Scientist: The target is nucleoside triphosphate pyrophosphatase from Campylobacter jejuni subsp. jejuni serotype O:23/36.

Target sequence: MLILASSSISRANLLKTAKIDFRQVSFDYDENLNKNISPFLYVQKIVLEKERQFLSTLGKDFQNQNLLFADSIVCIDEKILTKAKDKKEAYEMLALQNGKYASILSAFLLVKPEKRVFSLSKTTLYFKNFDENALRDYVENDLYKGKAGCIMCEGFHQNFITQQVGNLSTALGLDIQTLKAYL

Starting binder: MNIFDLELEEGEIVPVSELSDLPEELRNRDGDWLVEYYSDGKKVITLKIRISDNTITIIEVELEEE

The predicted pose of the binder on its target:
Amino acid sequence: MLILASSSISRANLLKTAKIDFRQVSFDYDENLNKNISPFLYVQKIVLEKERQFLSTLGKDFQNQNLLFADSIVCIDEKILTKAKDKKEAYEMLALQNGKYASILSAFLLVKPEKRVFSLSKTTLYFKNFDENALRDYVENDLYKGKAGCIMCEGFHQNFITQQVGNLSTALGLDIQTLKAYL
Amino acid sequence: MNIFDLELEEGEIVPVSELSDLPEELRNRDGDWLVEYYSDGKKVITLKIRISDNTITIIEVELEEE
Repeated sequence: MLILASSSISRANLLKTAKIDFRQVSFDYDENLNKNISPFLYVQKIVLEKERQFLSTLGKDFQNQNLLFADSIVCIDEKILTKAKDKKEAYEMLALQNGKYASILSAFLLVKPEKRVFSLSKTTLYFKNFDENALRDYVENDLYKGKAGCIMCEGFHQNFITQQVGNLSTALGLDIQTLKAYL
Repeated sequence: MNIFDLELEEGEIVPVSELSDLPEELRNRDGDWLVEYYSDGKKVITLKIRISDNTITIIEVELEEE
């Protein structure tokens, strides 16, 4: 049985769509890590820290099962875009990507009884200029909330993507194609 | 930093410090690891490694070639 050690609705939906049997187990991770490192290194450290915290508390409860840990961040070049606190920050983050691009880095750690499979993938989305009315509606209706970089790939951003380089599932938070190869 | 900048050969044994692009949290964990990186839809590297006693044994390495 695969254990998704994550409260992410998006990752659960990705597994369901891929017809992968799993049990979702939520855990309250402490993700207070220093962001003065590259986005590449940051996302990997978060995933490894999630495993450490989960195993230290619940490891005995899930022996002999495959455990899946994951994290995703949005970046533009070397700048990590977190979740916006308010509308002002949301407009600022969206301005950085408007008519340009953003990258999503998704990492996972699959813990099997005798080995660990660790993966990092990057997808880059290129955008034409956002429609001003659509942008205003997106931000003023708080639809950006809870999303790294304020990115909603299958929502607001979908109509403005001009090029996608990399897997869509990576952009949604989990590289399903790579994961399936090791299940 | 990109791990593909390293010249790695199967059977090689290196200090854990030599693979500095891998997180310390990984390099400090003895055991068998499969590490797979993708960028922009292409495989960058697949590494099968064994970490023991502050060294890394390279079991397999694959780089994407065009």

All structures and binding outcomes here are computed predictions, not measurements.

What does Glu25Ile do in the binder's second helix?

Colleague: Computed binding goes down sharply from the starting design. Glu25 lies against the target's Lys45 and Leu48 and forms a salt bridge with that lysine. With isoleucine, the binder cannot be placed reliably. Losing the charge pair is a plausible cause, as is putting a beta-branched residue in a helix.

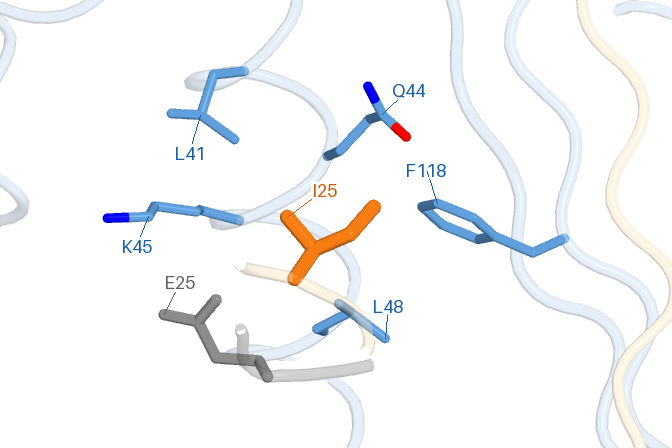
Glu25Ile with target Lys45 and Leu48; the old side chain is gray, the new one orange and the target's residues blue. Each close-up shows one of several predicted models, with close polar atoms joined by dashes; a bond that most other predictions lack is treated as absent in the text.

Scientist: What about Arg29Leu, in a binder loop?

Colleague: It underperforms the starting design by a wide margin in silico. Arg29 pairs with the target's Glu51, although it also sits near the target's positively charged Arg116. The mutant has no dependable bound structure, which suggests that the salt bridge is worth more than the repulsion costs.

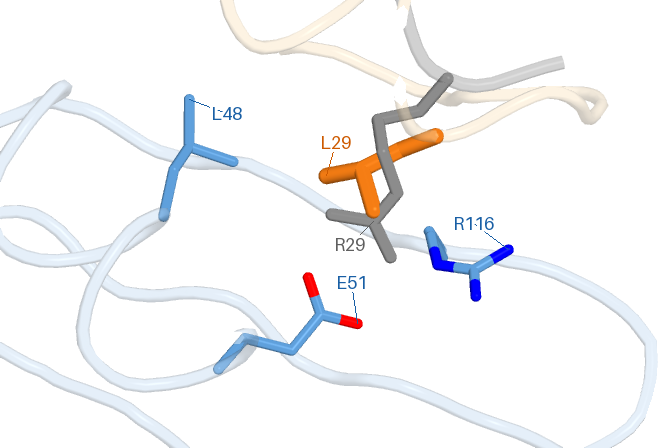
Arg29Leu with target Leu48, Glu51 and Arg116.

Scientist: And Arg29Glu together with Leu34Ile?

Colleague: Computed binding falls steeply, so the starting design stays. Leu34, on the binder's second strand, makes backbone hydrogen bonds to target Arg116 and Phe118 and touches Val117 and Tyr182. The mutant's placement is too uncertain to read contacts from. Glutamate might repel the target's Glu51, but the two mutations cannot be separated here.

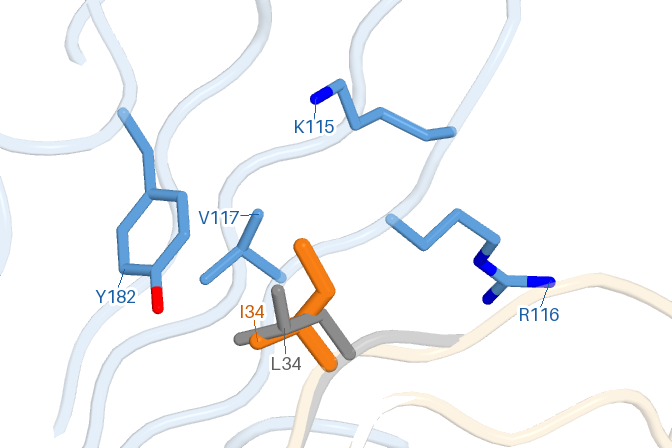
Leu34Ile with target Arg116, Val117 and Tyr182.

Scientist: How does Glu36Arg fare, on that same strand?

Colleague: It far outperforms the starting design in silico and becomes the best design so far. Both residues hydrogen-bond through the backbone with target Phe118, Ser119 and Leu120. Arginine gives up a hydrogen bond to target Tyr182, still rests against that ring, and reaches Thr178. Elsewhere, binder Asp30 gains a hydrogen bond to target Arg116, while binder Trp33 and Tyr38 lose some contacts. The longer side chain may fit the target's helix better, though these exchanges hardly explain so large a gain.

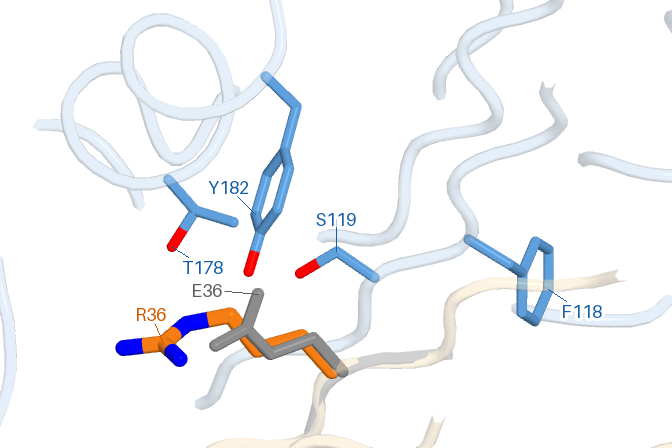
Glu36Arg with target Phe118, Ser119, Thr178 and Tyr182.

Scientist: With Arg36 kept, what does Tyr38Ala do?

Colleague: Computed binding is about level, and the mutation is not retained. Like tyrosine, alanine bonds to the backbone of target Leu120 and touches Ser121, and it adds a backbone bond to Lys122. This strand position seems to work mainly through its backbone, with little need for the ring.

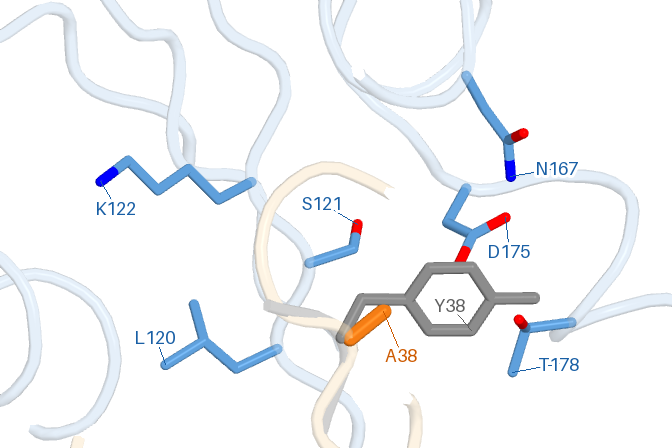
Tyr38Ala with target Leu120, Ser121 and Lys122.

Scientist: What happens with Glu24Pro, in the second helix?

Colleague: The mutant underperforms the best design so far in silico. Either residue only grazes the target's Lys45, so the contacts don't explain it. Proline lacks an amide hydrogen and restricts the backbone, which might disturb this helix.

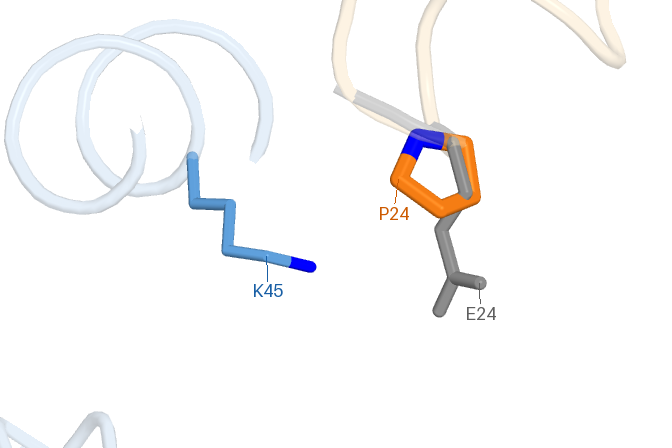
Glu24Pro with target Lys45.

Scientist: And the strand mutations Val35Ile and Tyr37Phe together?

Colleague: They make no clear difference in silico, and neither is kept. Ile35 sits against target Phe118, which valine only brushes. Phe37 loses tyrosine's hydrogen bond to target Gln44, stays against Gln44 and Leu120, and adds Phe40, Phe118 and Ser119. The extra packing may simply offset the lost bond.

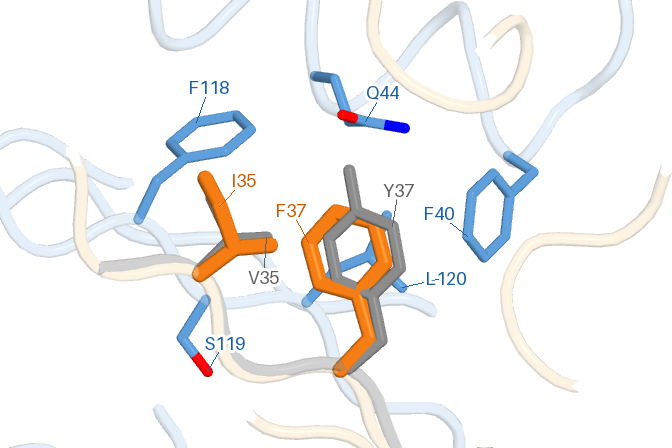
Val35Ile and Tyr37Phe with target Phe40, Gln44, Phe118 and Leu120.

Scientist: What about Leu26Ile with Tyr38Gln?

Colleague: Computed binding holds roughly steady, so the best design so far stands. In the binder's helix, Ile26 keeps leucine's contact with target Phe118 and adds Leu48. Gln38 keeps tyrosine's contacts with target Leu120 and Ser121 and gains a backbone bond to Lys122, as alanine does. That again suggests position 38 is tolerant.

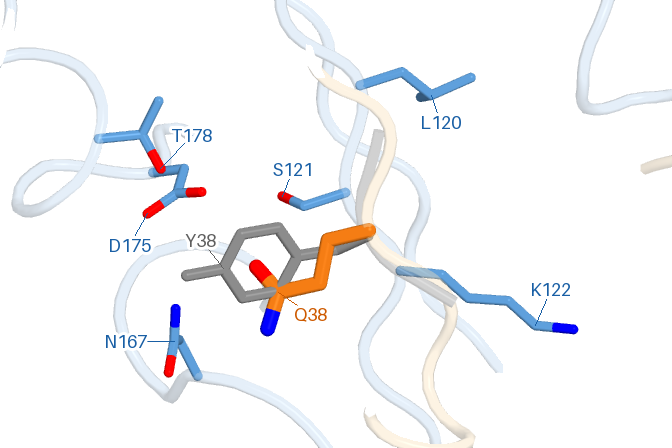
Tyr38Gln with target Leu120, Ser121 and Lys122.

Scientist: How does Asp40Lys do, in the loop after the strand?

Colleague: Computed binding goes down. Asp40 forms a salt bridge with target Lys122, whereas lysine finds no lasting partner. Binder Met1 also loses target Phe40, and binder Asp30 its bond to target Arg116. A positive charge may be unwelcome near the target's lysine.

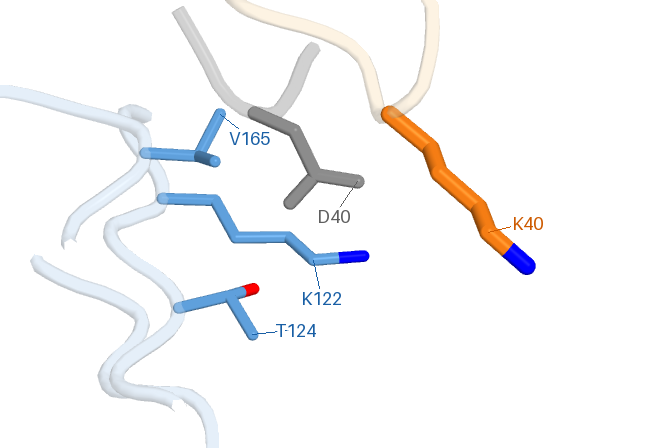
Asp40Lys with target Lys122, Thr124 and Val165.

Scientist: And Ser39Thr in that loop, with Glu66Gln at the binder's C-terminus?

Colleague: This mutant greatly outperforms the best design so far in silico, and both mutations carry forward. Ser39 has no persistent contact, but Thr39 nestles against target Phe40, Leu120, Ser121 and Lys122. Binder Tyr38 gains a backbone bond to target Lys122, while binder Asp40 loses its salt bridge. Position 66 has no stable contact before or after. Threonine's extra methyl group plausibly fills out the interface, but no mutant isolates it.

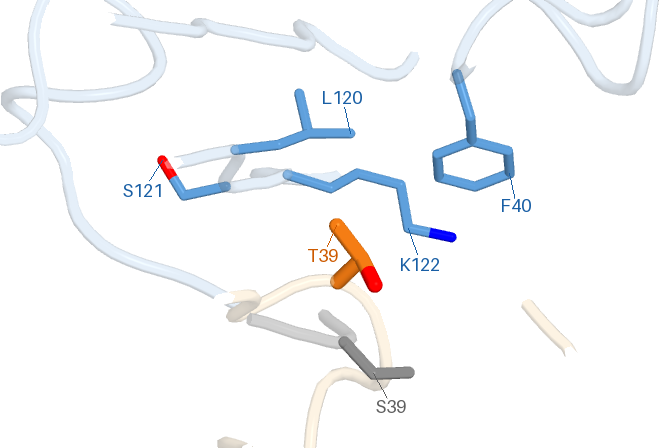
Ser39Thr with target Phe40, Leu120, Ser121 and Lys122.

Scientist: From there, what do Asp32Pro and Leu34Val do in the strand?

Colleague: They send computed binding far down. Asp32 has a backbone hydrogen bond with target Arg116; proline loses it and touches Lys115 instead. Val34 keeps the same target partners as leucine. Proline may disrupt the start of the strand pairing, though the smaller valine could also contribute.

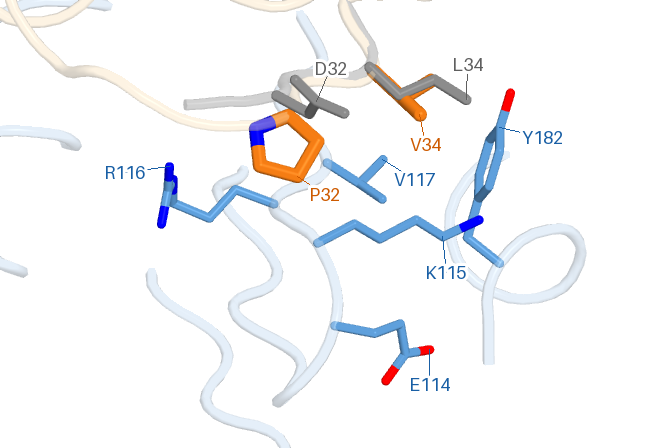
Asp32Pro and Leu34Val with target Lys115, Arg116, Val117 and Tyr182.

Scientist: What does Asp40Lys do now that Thr39 and Gln66 are present?

Colleague: It underperforms heavily in silico. Neither aspartate nor lysine holds a contact with the target here, yet the binder shifts, with its Met1 leaving target Phe40 and Leu120 and its Glu25 no longer resting against target Lys45. A broken salt bridge at position 40 therefore cannot explain both results. Longer-range charge effects or the loop's shape might.

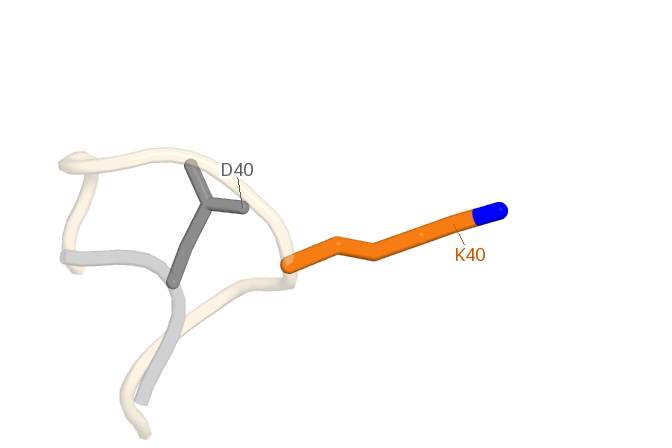
Asp40Lys, with no target residue near enough to draw.

Scientist: And Tyr38Ala combined with Asp40Lys?

Colleague: Computed binding drops far below that of the best design so far. Ala38 preserves the backbone bonds to target Leu120 and Lys122, and position 40 still has no lasting partner. Binder Met1 and Asp30 lose their contacts. Lys40 is the likelier cause, since it produces a large drop alone.

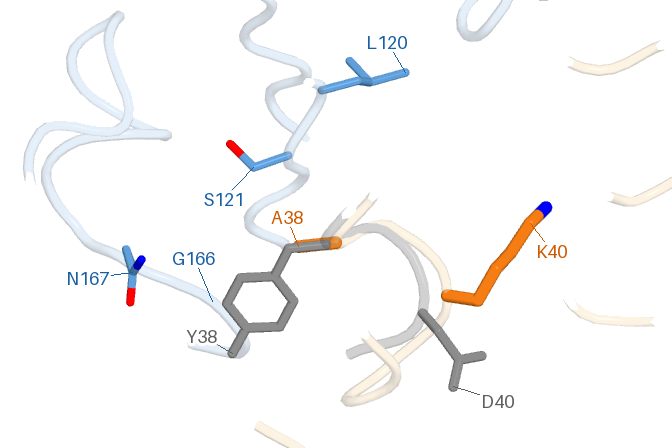
Tyr38Ala and Asp40Lys with target Leu120, Ser121, Gly166 and Asn167.

Scientist: What about Asp32Pro with Asp40Lys?

Colleague: In silico, the pair underperforms severely. Beforehand, only Asp32 of the two holds the target, at Arg116; afterwards no trustworthy arrangement emerges. The result fits the other Lys40 mutants, and proline's share is unknown.

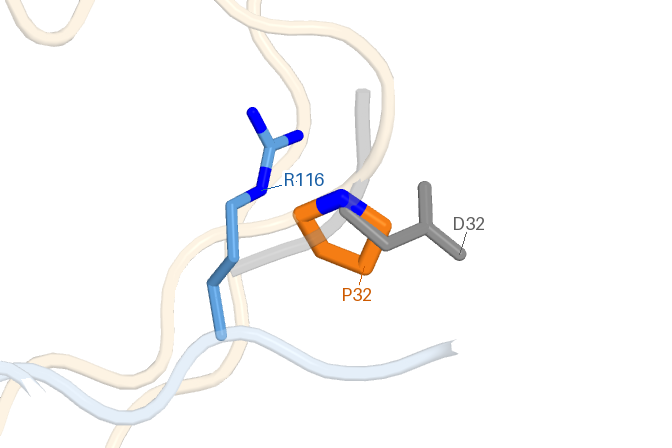
Asp32Pro, laid onto the earlier design's pose, with target Arg116.

Scientist: How do Leu34Ile and Arg36Ser fare together?

Colleague: Computed binding goes down, and neither is kept. Ile34 retains leucine's contacts and adds target Lys115. Ser36 keeps the backbone pairing with target Phe118 and Leu120, but loses the Thr178 contact and the hydrogen bond to Ser119. That fits a benefit from arginine's reach, although isoleucine is never tested alone.

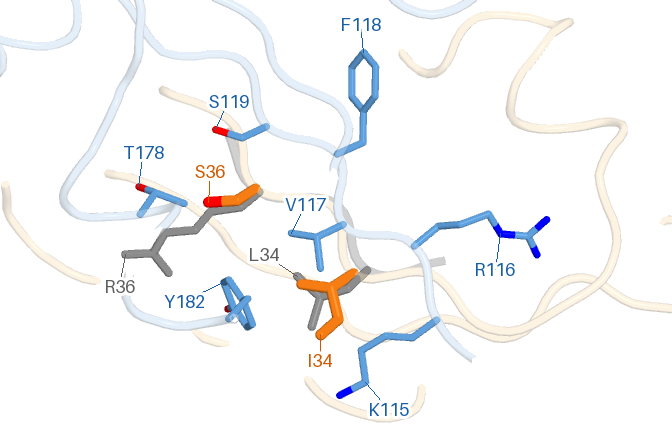
Leu34Ile and Arg36Ser with target Val117, Ser119, Thr178 and Tyr182.

Scientist: Which design is best overall?

Colleague: The one carrying Glu36Arg, Ser39Thr and Glu66Gln. It far outperforms the starting design in silico, and its interface is predicted with confidence.

Final binder: MNIFDLELEEGEIVPVSELSDLPEELRNRDGDWLVRYYTDGKKVITLKIRISDNTITIIEVELEEQ

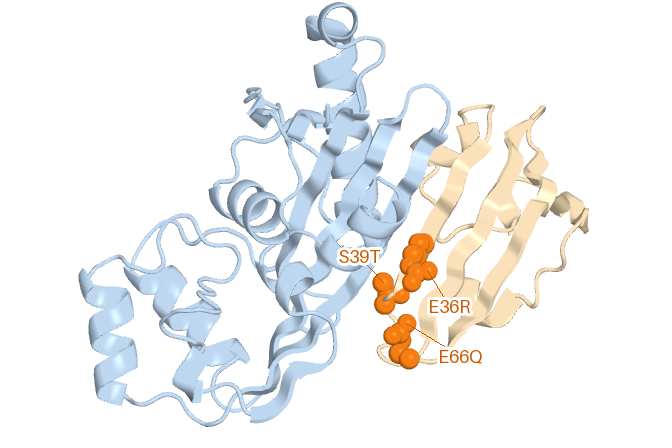
The final complex, with the target pale blue, the binder pale orange and the side chains of Glu36Arg, Ser39Thr and Glu66Gln as orange spheres.

Scientist: So what does this target want from a binder?

Colleague: The predictions favor a strand whose positions 34, 36 and 38 pair with the target's backbone from Arg116 to Lys122. They favor leucine at 34 against target Val117 and Tyr182, a long arginine at 36 reaching target Thr178, and probably threonine at 39 against target Phe40 and Leu120. Beside the strand, they favor complementary charges, with binder Glu25 facing target Lys45 and binder Arg29 facing target Glu51.

Binder position 38 accepts small or polar side chains, while conservative hydrophobic swaps at 26, 35 and 37 add contacts without a computed gain. The predictions argue against hydrophobic replacements at 25 and 29, lysine at 40 and proline at 24. Proline at 32 and serine at 36 also look unfavorable, though they appear only alongside other mutations.